# A helical minibinder against a DUF6795 domain

The DUF6795 domain-containing protein from Gammaproteobacteria poses a problem of mixed chemistry. Its strands expose valines and a proline that invite nonpolar packing, while acidic and basic side chains lie close by. A binder must cover the greasy surface without stranding those charges away from water or a partner.

Target sequence: MSIFDTGKVCTFSNISGVILKDGQPVSNATVTRTTSYQKKKTDKTTTNEEGYFEMPALFERSVMSLLPQEFVVGQLIVVTVNGEDHTIWDGVKRKKEENSEARGKPLIVTCDISDELHVIEVDGQPFVTKCNWDVVPDIVDKGF

Starting binder, 75 residues: DEPLENILSPFATALRFLALLGRVLRREARERVARTGEDPADAERRIQAYLRRYLGYILRYYTGELIFYFAFHFN

Here is the predicted structure of the unmutated complex.
């Protein structure tokens, strides 16, 4: 008799935080999230008057998770302000557990759409992002 | 043609990410080189090693997808 949670993986952790532009909250912006795992899935929310947004954790089931292979999920968040799209998160989740993007802590971000994209690596997972969160990034010799 | 792009989606998505990752890493490296005087060739070598590591993750992932496809197809 086997006890195991067959194939259930987290494709994107619960994410909440504030969207800024030049340090000022951006209200009523559309936040569009896309995950690319077995197929592309998209969900959306809007920022409130303080620039706050929140999106739930996403889970999927996959028999592929039982095979000896790498786990790879594409993660994309685009913020739309006045018809202009701003990519704030383009990363790869490589751990099946919820909150692996923040080393087990809740994923709470501050993202300024006026910033340039930068690379943060957490637990072997690269994120190209305008966001910052409470995490100690991996030490990586990237030639920077 | 959007439906065709969706058929190519997982591999194309991975290659698109590699291109983006490389572009941002190189921009960050140019800023570091200007600040520290580091040899640009050394910075590029390290970026290529980093990108090669991520490419390895992609290839191992898609190798697993192919093995599963053949195993499922032959059942």
């Amino acid at each position: 008799m086997s006890i195991f949670d067959t194939g259930k993986v987290c494709t994107f952790s619960n994410i909440s935080g504030v969207i800024l532009k030049d340090g000022q909250p951006v209200s009523n912006a559309t936040v569009t999230r896309t995950t690319s795992y077995q197929k592309k899935k998209t969900d959306k929310t809007t920022t409130n008057e303080e620039g706050y947004f929140e999106m739930p954790a996403l889970f999927e089931r996959s028999v592929m998770s039982l095979l000896p292979q790498e786990f790879v999920v594409g993660q994309l968040i685009v913020v739309t302000v006045n018809g202009e799209d701003h990519t704030i998160w383009d990363g790869v989740k490589r751990k099946k557990e919820e909150n692996s993007e923040a080393r087990g802590k809740p994923l709470i971000v501050t993202c300024d759409i006026s910033d340039e994209l930068h690379v943060i690596e957490v637990d072997g997972q690269p994120f190209v992002t305008k966001c910052n969160w409470d995490v100690v990034p991996d030490i990586v010799d990237k030639g920077f | 043609d959007e439906p065709l792009e969706n058929i190519l989606s997982p591999f194309a998505t991975a290659l698109r990410f590699l291109a983006l990752l490389g572009r941002v890493l190189r921009r960050e490296a140019r800023e570091r080189v200007a600040r520290t005087g580091e040899d640009p060739a050394d910075a590029e070598r390290r970026i290529q090693a980093y990108l090669r590591r991520y490419l390895g993750y992609i290839l191992r992932y898609y190798t697993g997808e192919l093995i599963f496809y053949f195993a499922f197809h032959f059942n």

All structures and binding effects described here come from computation, not from measurement.

In the starting design, the binder's first helix lays Phe17, Leu20, Leu21 and Val24 around target Val128, while binder Arg16 and Arg27 form salt bridges with target Asp90 and Glu116. The second helix runs past target Glu121, Arg94, Glu70 and Met64. Each variant is compared with the parent, meaning the best design up to that point.

## The second helix and the central strands

The first variant has histidine in place of binder Phe68, whose ring rests against target Met64 and Leu67. This does not change predicted binding, and the parent stays. The histidine only grazes target Val63 and Met64, suggesting that close packing here contributes little.

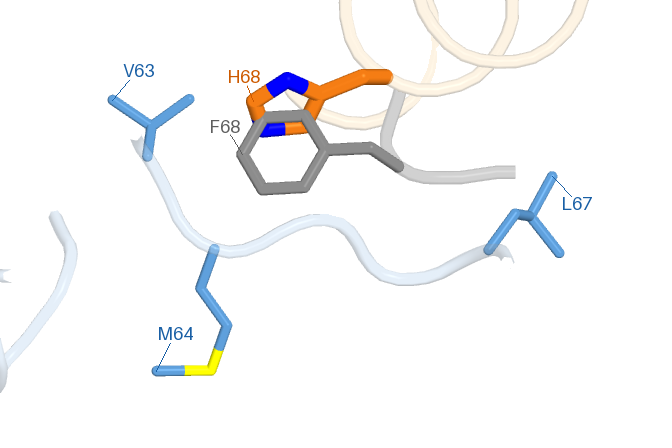
Histidine (orange) in place of binder Phe68 (gray), with target Val63, Met64 and Leu67 in blue. Dashes in these pictures mark polar contacts in a single prediction; the text follows the consensus of the predictions, so the two can differ.

Binder Tyr54 lies against target Val92 and Pro126. In the variant with glutamine in its place, predicted recognition of the target is better, and this becomes the parent. Gln54 keeps only the Pro126 contact, while binder Tyr61 gains one with target Tyr37. A slimmer, flexible side chain may let the helix settle more comfortably.

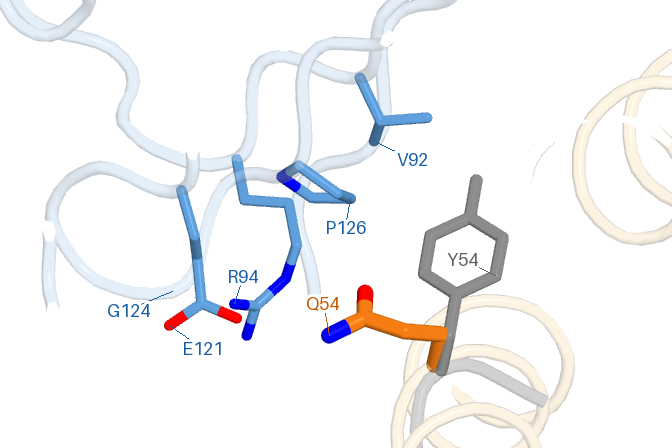
Glutamine in place of binder Tyr54, with target Val92, Arg94 and Pro126.

Valine in place of Ile47 shortens a binder side chain that touches target Phe144. Compared with the parent, it gives equivalent computed binding and is not kept. The valine has no lasting contact with the target, so this nonpolar interaction seems dispensable.

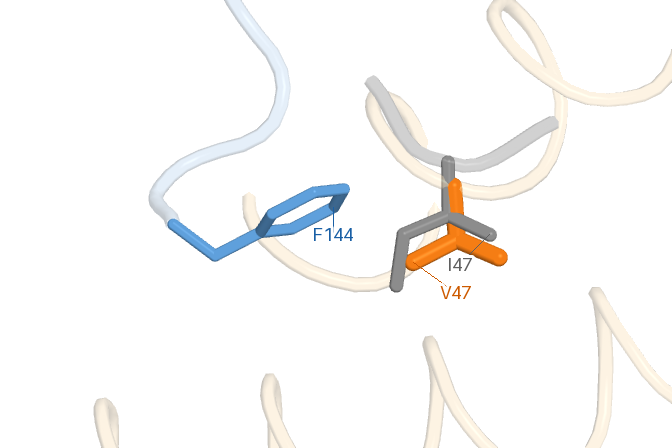
Valine in place of binder Ile47, with target Phe144.

Binder Phe17 covers target Asp90, Gly91, Val92, Pro126 and Val128. In the model, tyrosine in its place appears to leave binding no better or worse. The ring retains most of that packing and adds a hydrogen bond to the Pro126 backbone, which may only repay the cost of taking the hydroxyl out of water.

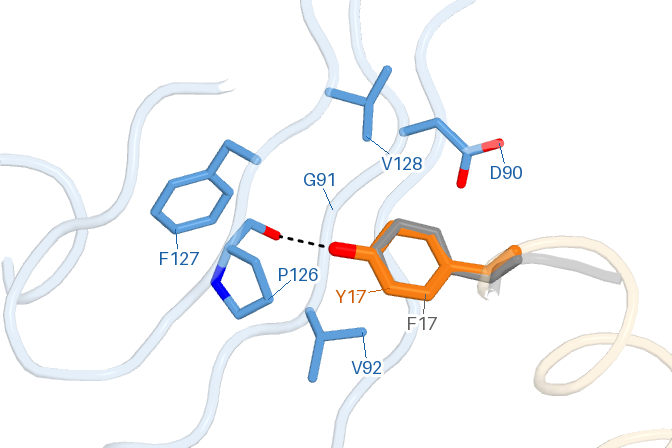
Tyrosine in place of binder Phe17, with target Asp90, Val92, Pro126 and Val128.

## The flanks around Glu70 and Glu121

Binder Tyr57 leans on target Glu70 and Arg94. With phenylalanine in its place, predicted binding holds steady. Both contacts survive, which suggests that they depend on the ring and have little need of the hydroxyl.

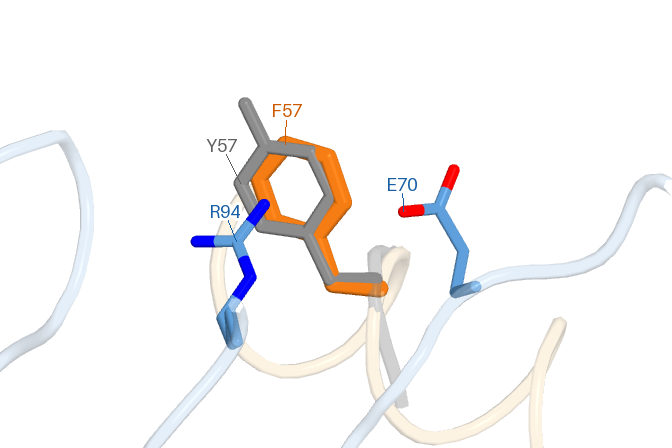
Phenylalanine in place of binder Tyr57, with target Glu70 and Arg94.

Consider phenylalanine in place of both Leu25 and Arg60 of the binder. The leucine touches target Val119 and Phe144, and the arginine forms a salt bridge with target Glu70. The pair hurts predicted binding severely and is dropped. Phe25 keeps the old contacts and adds target Lys142, while Phe60 meets target Gln69 and cannot pair with Glu70. The lost salt bridge is a plausible cause, but crowding at position 25 could also contribute.

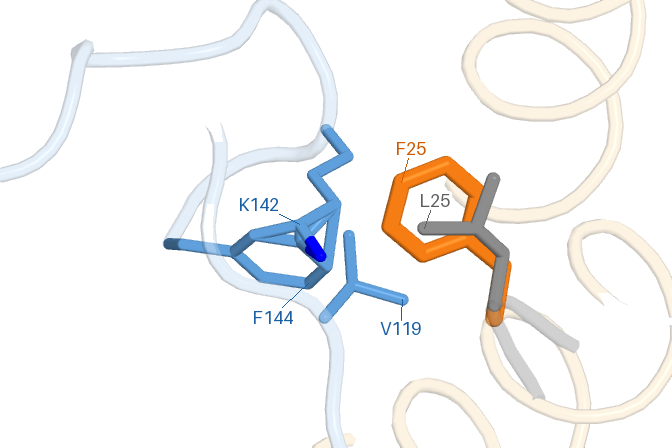
Phenylalanine in place of binder Leu25, with target Val119, Lys142 and Phe144.

Binder Ile58 just brushes target Val72. In the variant with leucine in its place, modelled recognition is intact. Leucine makes the same marginal contact, so the branching of this side chain probably matters little.

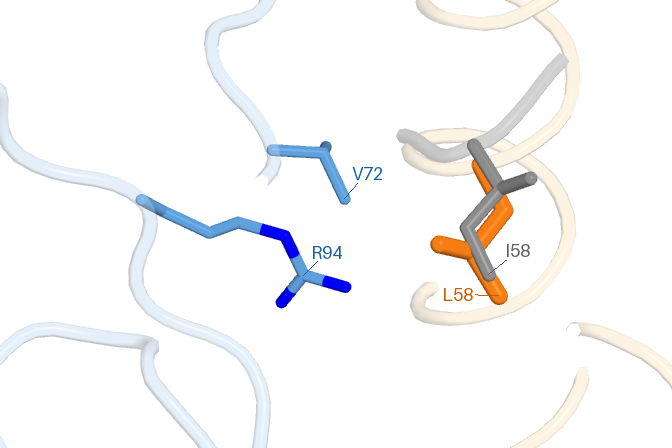
Leucine in place of binder Ile58, with target Val72 and Arg94.

The next variant has glutamine in place of binder Tyr50, which touches and hydrogen-bonds to target Glu121, and leucine in place of binder Glu65, which lies against target Met64. Relative to the parent, it gives far looser predicted binding and is set aside. The model cannot place this binder reliably, so its contacts are unknown. Losing the tyrosine's ring and hydroxyl may be responsible, though neither substitution is tested alone.

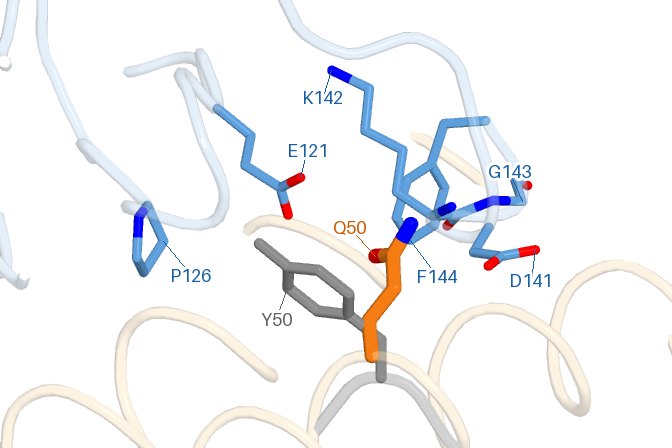
Glutamine in place of binder Tyr50, overlaid on the parent's pose, with target Glu121, Pro126 and Phe144.

## The outer ends of the helices

Asparagine in place of binder Pro10, which has no stable target contact, comes together with valine in place of binder Ile47, which touches target Phe144. In the model, the pair appears to leave the binder far better at binding, and both substitutions pass into the new parent.

Asn10 sits against target Ser36 and hydrogen-bonds to Lys40 and the backbone of Tyr37 and Gln38. Binder Asn6 and Ser9 also engage this loop, while Val47 only skims target Phe144 and binder Tyr61 leaves target Tyr37. Because the valine alone is neutral in the same parent, the gain points to Asn10. Its amide can both donate and accept hydrogen bonds, which likely suits exposed loop backbone as proline's ring cannot.

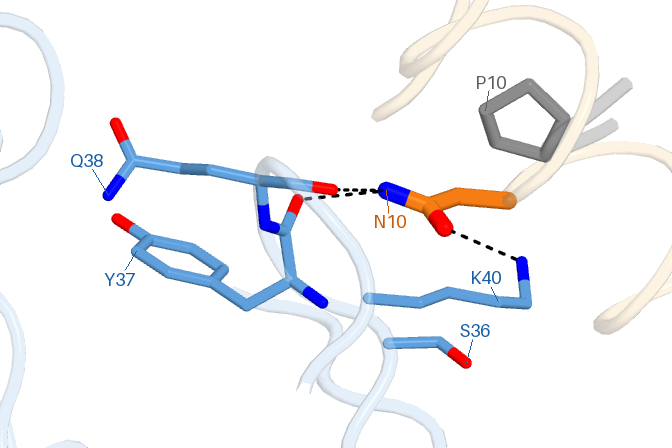
Asparagine in place of binder Pro10, with target Ser36, Tyr37, Gln38 and Lys40.

Binder Asn6 now touches target Gln38 and Lys39, whereas binder Phe72 has no regular partner. With aspartate in place of Asn6 and threonine in place of Phe72, computed binding holds steady. Asp6 forms a salt bridge with Lys39, and Thr72 stays free. Binder Asn10 loses its hydrogen bond to target Tyr37, perhaps offsetting the new charge pair.

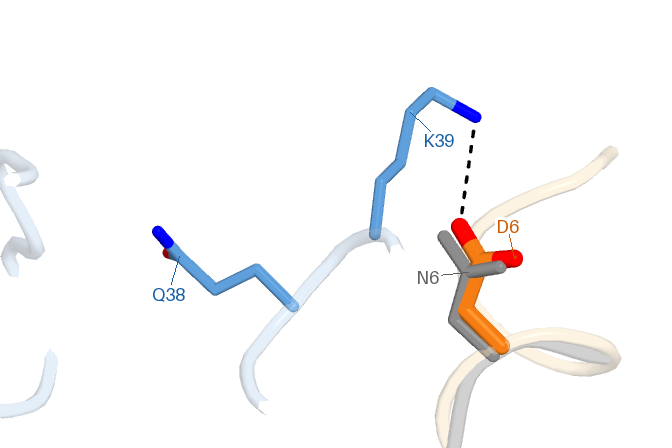
Aspartate in place of binder Asn6, with target Gln38 and Lys39.

Take arginine in place of binder Gln54 and aspartate in place of binder Phe68, residues that contact target Pro126 and Met64 respectively. Together they do not change predicted binding. Arg54 keeps Pro126 and hydrogen-bonds to the backbone of target Gly124, but approaches the like charge of target Arg94. Asp68 hydrogen-bonds to target Ser65 and the Leu66 backbone. Neighbouring contacts shift too, and the gains and costs may cancel.

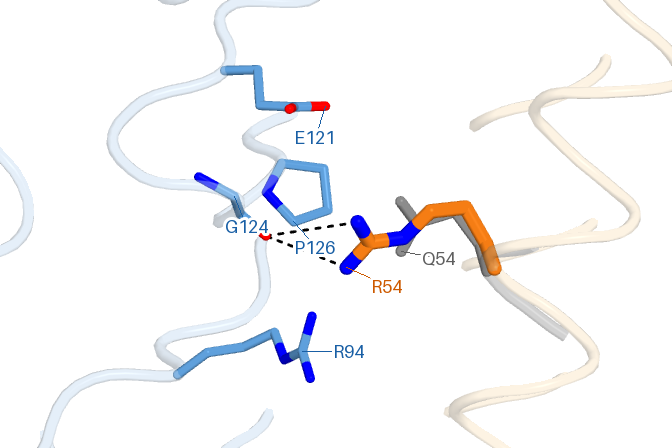
Arginine in place of binder Gln54, with target Arg94, Gly124 and Pro126.

## The target's tail and the loop around Val72

Binder Arg32 grazes target Lys142 and Gly143, and binder Tyr62 rests on target Val72. In the variant with leucine in place of Arg32 and phenylalanine in place of Tyr62, predicted recognition is intact. Leu32 reaches target Phe144 while Phe62 eases away from Val72, possibly an even trade of small nonpolar contacts.

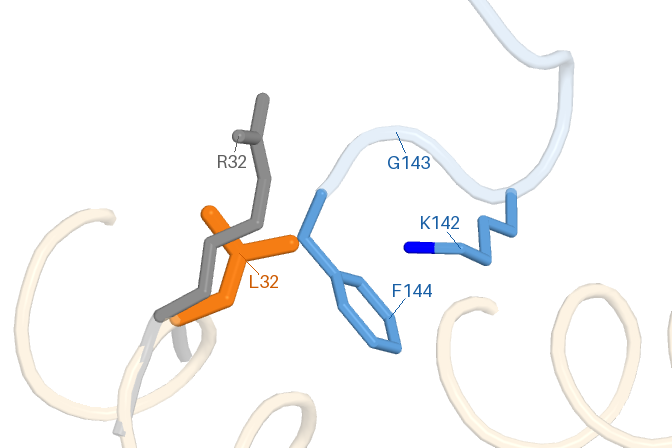
Leucine in place of binder Arg32, with target Lys142, Gly143 and Phe144.

Binder Arg16 pairs with target Asp90, and binder Arg46 touches target Gly143. Valine in place of Arg16 with tryptophan in place of Arg46 produces computed binding equivalent to the parent's. Val16 makes no lasting contact, while Trp46 lies against target Val140 and Phe144. Either the salt bridge matters little or the new packing compensates for it.

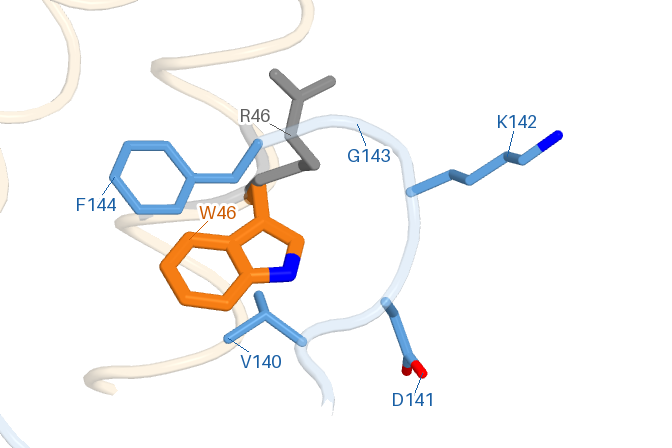
Tryptophan in place of binder Arg46, with target Val140, Gly143 and Phe144.

Lysine in place of binder Arg32 revisits the light contact with target Lys142 and Gly143. In the model, the binder appears no better or worse at binding. Lys32 settles against Gly143, but keeping the same charge at the rim probably alters little.

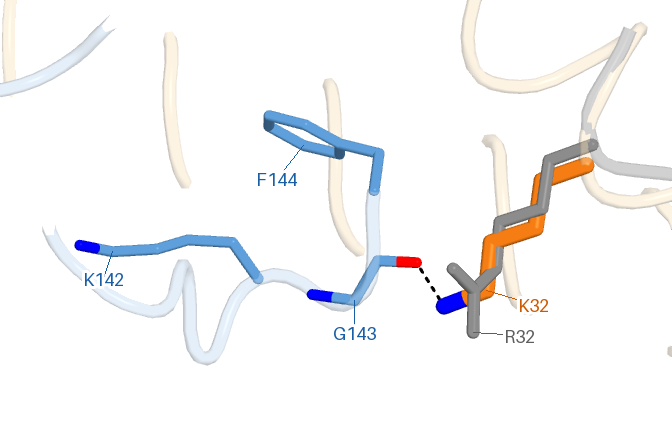
Lysine in place of binder Arg32, with target Lys142, Gly143 and Phe144.

Binder Tyr61 spans target Glu70, Phe71 and Val72, while binder Glu65 brushes target Met64. With histidine in place of Tyr61 and methionine in place of Glu65, predicted binding holds steady. His61 touches target Tyr37 and hydrogen-bonds to the backbone of Glu70 and Val72, and Met65 packs against Met64. Binder Tyr62 loses target Val72, which may help explain why the added contacts bring no gain.

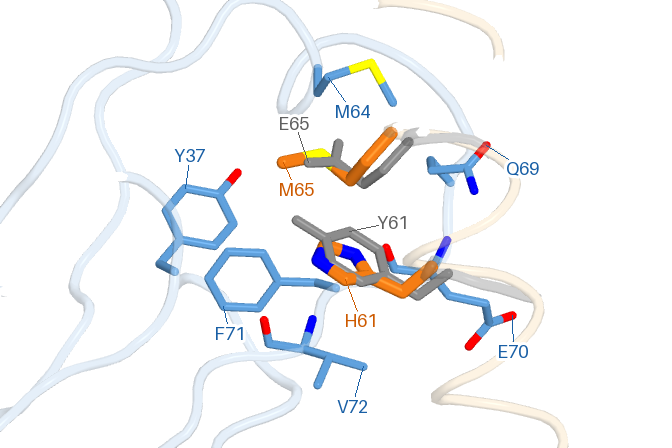
Histidine in place of binder Tyr61 and methionine in place of Glu65, with target Tyr37, Met64, Glu70 and Val72.

Now consider isoleucine in place of binder Glu28 and phenylalanine in place of binder Arg46. The glutamate lies along target His118 and Val119, hydrogen-bonding to the latter's backbone, and the arginine touches target Gly143. The pair leaves predicted binding unchanged. Ile28 loses the hydrogen bond and most of the packing, while Phe46 covers target Lys142 through Phe144, perhaps making up the difference.

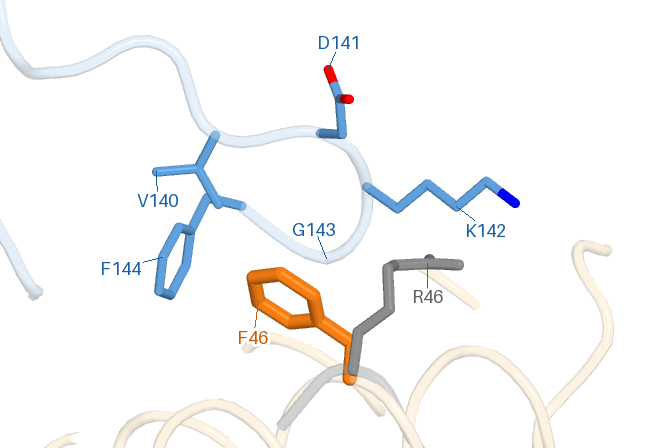
Phenylalanine in place of binder Arg46, with target Lys142, Gly143 and Phe144.

Binder Tyr62 and Phe68 contact target Val72 and Met64 respectively. In the variant with phenylalanine in place of Tyr62 and valine in place of Phe68, modelled recognition is preserved. Phe62 only skims Val72 and Val68 still reaches Met64, again suggesting that position 68 needs no large ring.

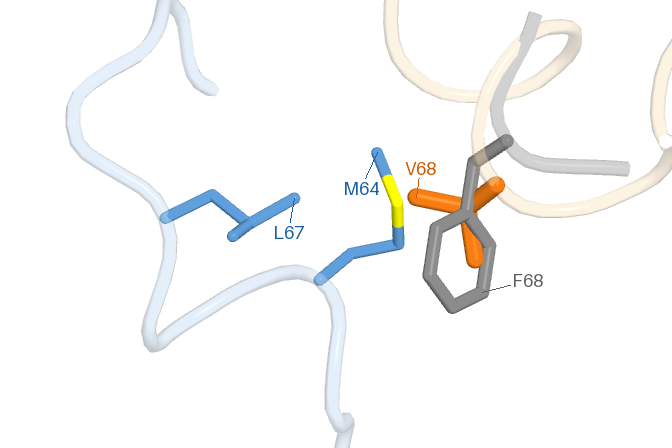
Valine in place of binder Phe68, with target Met64 and Leu67.

Phenylalanine in place of binder Tyr61 removes the hydroxyl from a ring lying on target Glu70, Phe71 and Val72. Compared with the parent, it gives equivalent predicted binding. Phe61 keeps those contacts and adds target Tyr37, while binder Tyr62 loses Val72. The hydroxyl appears unnecessary.

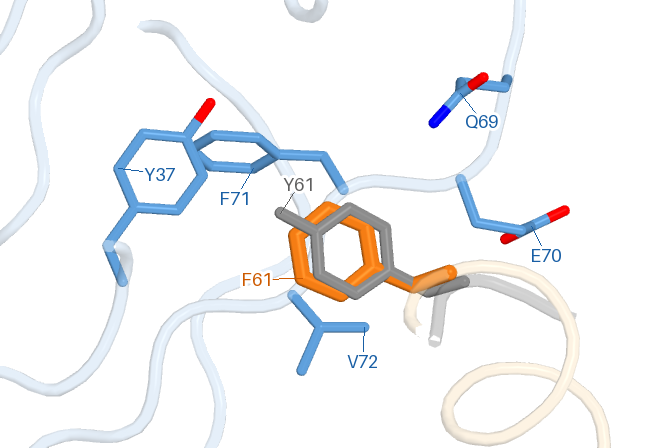
Phenylalanine in place of binder Tyr61, with target Tyr37, Glu70, Phe71 and Val72.

## The whole interface

The best design of the series has asparagine in place of Pro10, valine in place of Ile47 and glutamine in place of Tyr54. Its predicted binding is far better than that of the start, and its interface is modelled with confidence.

Final binder: DEPLENILSNFATALRFLALLGRVLRREARERVARTGEDPADAERRVQAYLRRQLGYILRYYTGELIFYFAFHFN

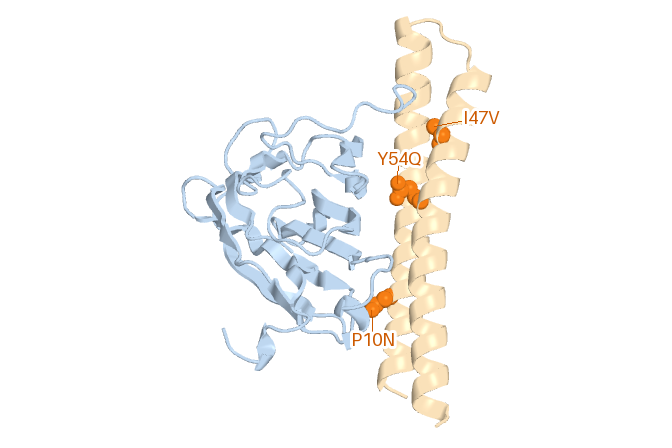
The final complex, with the target in pale blue, the binder in pale orange and side chains that differ from the start as orange spheres.

The predictions favor a nonpolar centre with polar partners around it. Binder Phe17, Leu20, Leu21 and Val24 cover the target's strands, although only position 17 is varied, and it accepts tyrosine too. The clearest preference is for a hydrogen-bonding asparagine at binder position 10, facing target Ser36 through Lys40. At binder position 54, flexible, polar glutamine is favored over tyrosine. Tyrosine or phenylalanine serves at binder positions 57 and 61, while positions 32, 46, 47 and 68 tolerate change without predicted gain.

The predictions argue against proline at binder position 10, and against two combinations: phenylalanine at both 25 and 60, and glutamine at 50 with leucine at 65. Since neither pair is separated, the cautious choice is to keep binder Leu25 and Glu65, along with Tyr50 to hydrogen-bond with target Glu121 and Arg60 to pair with target Glu70.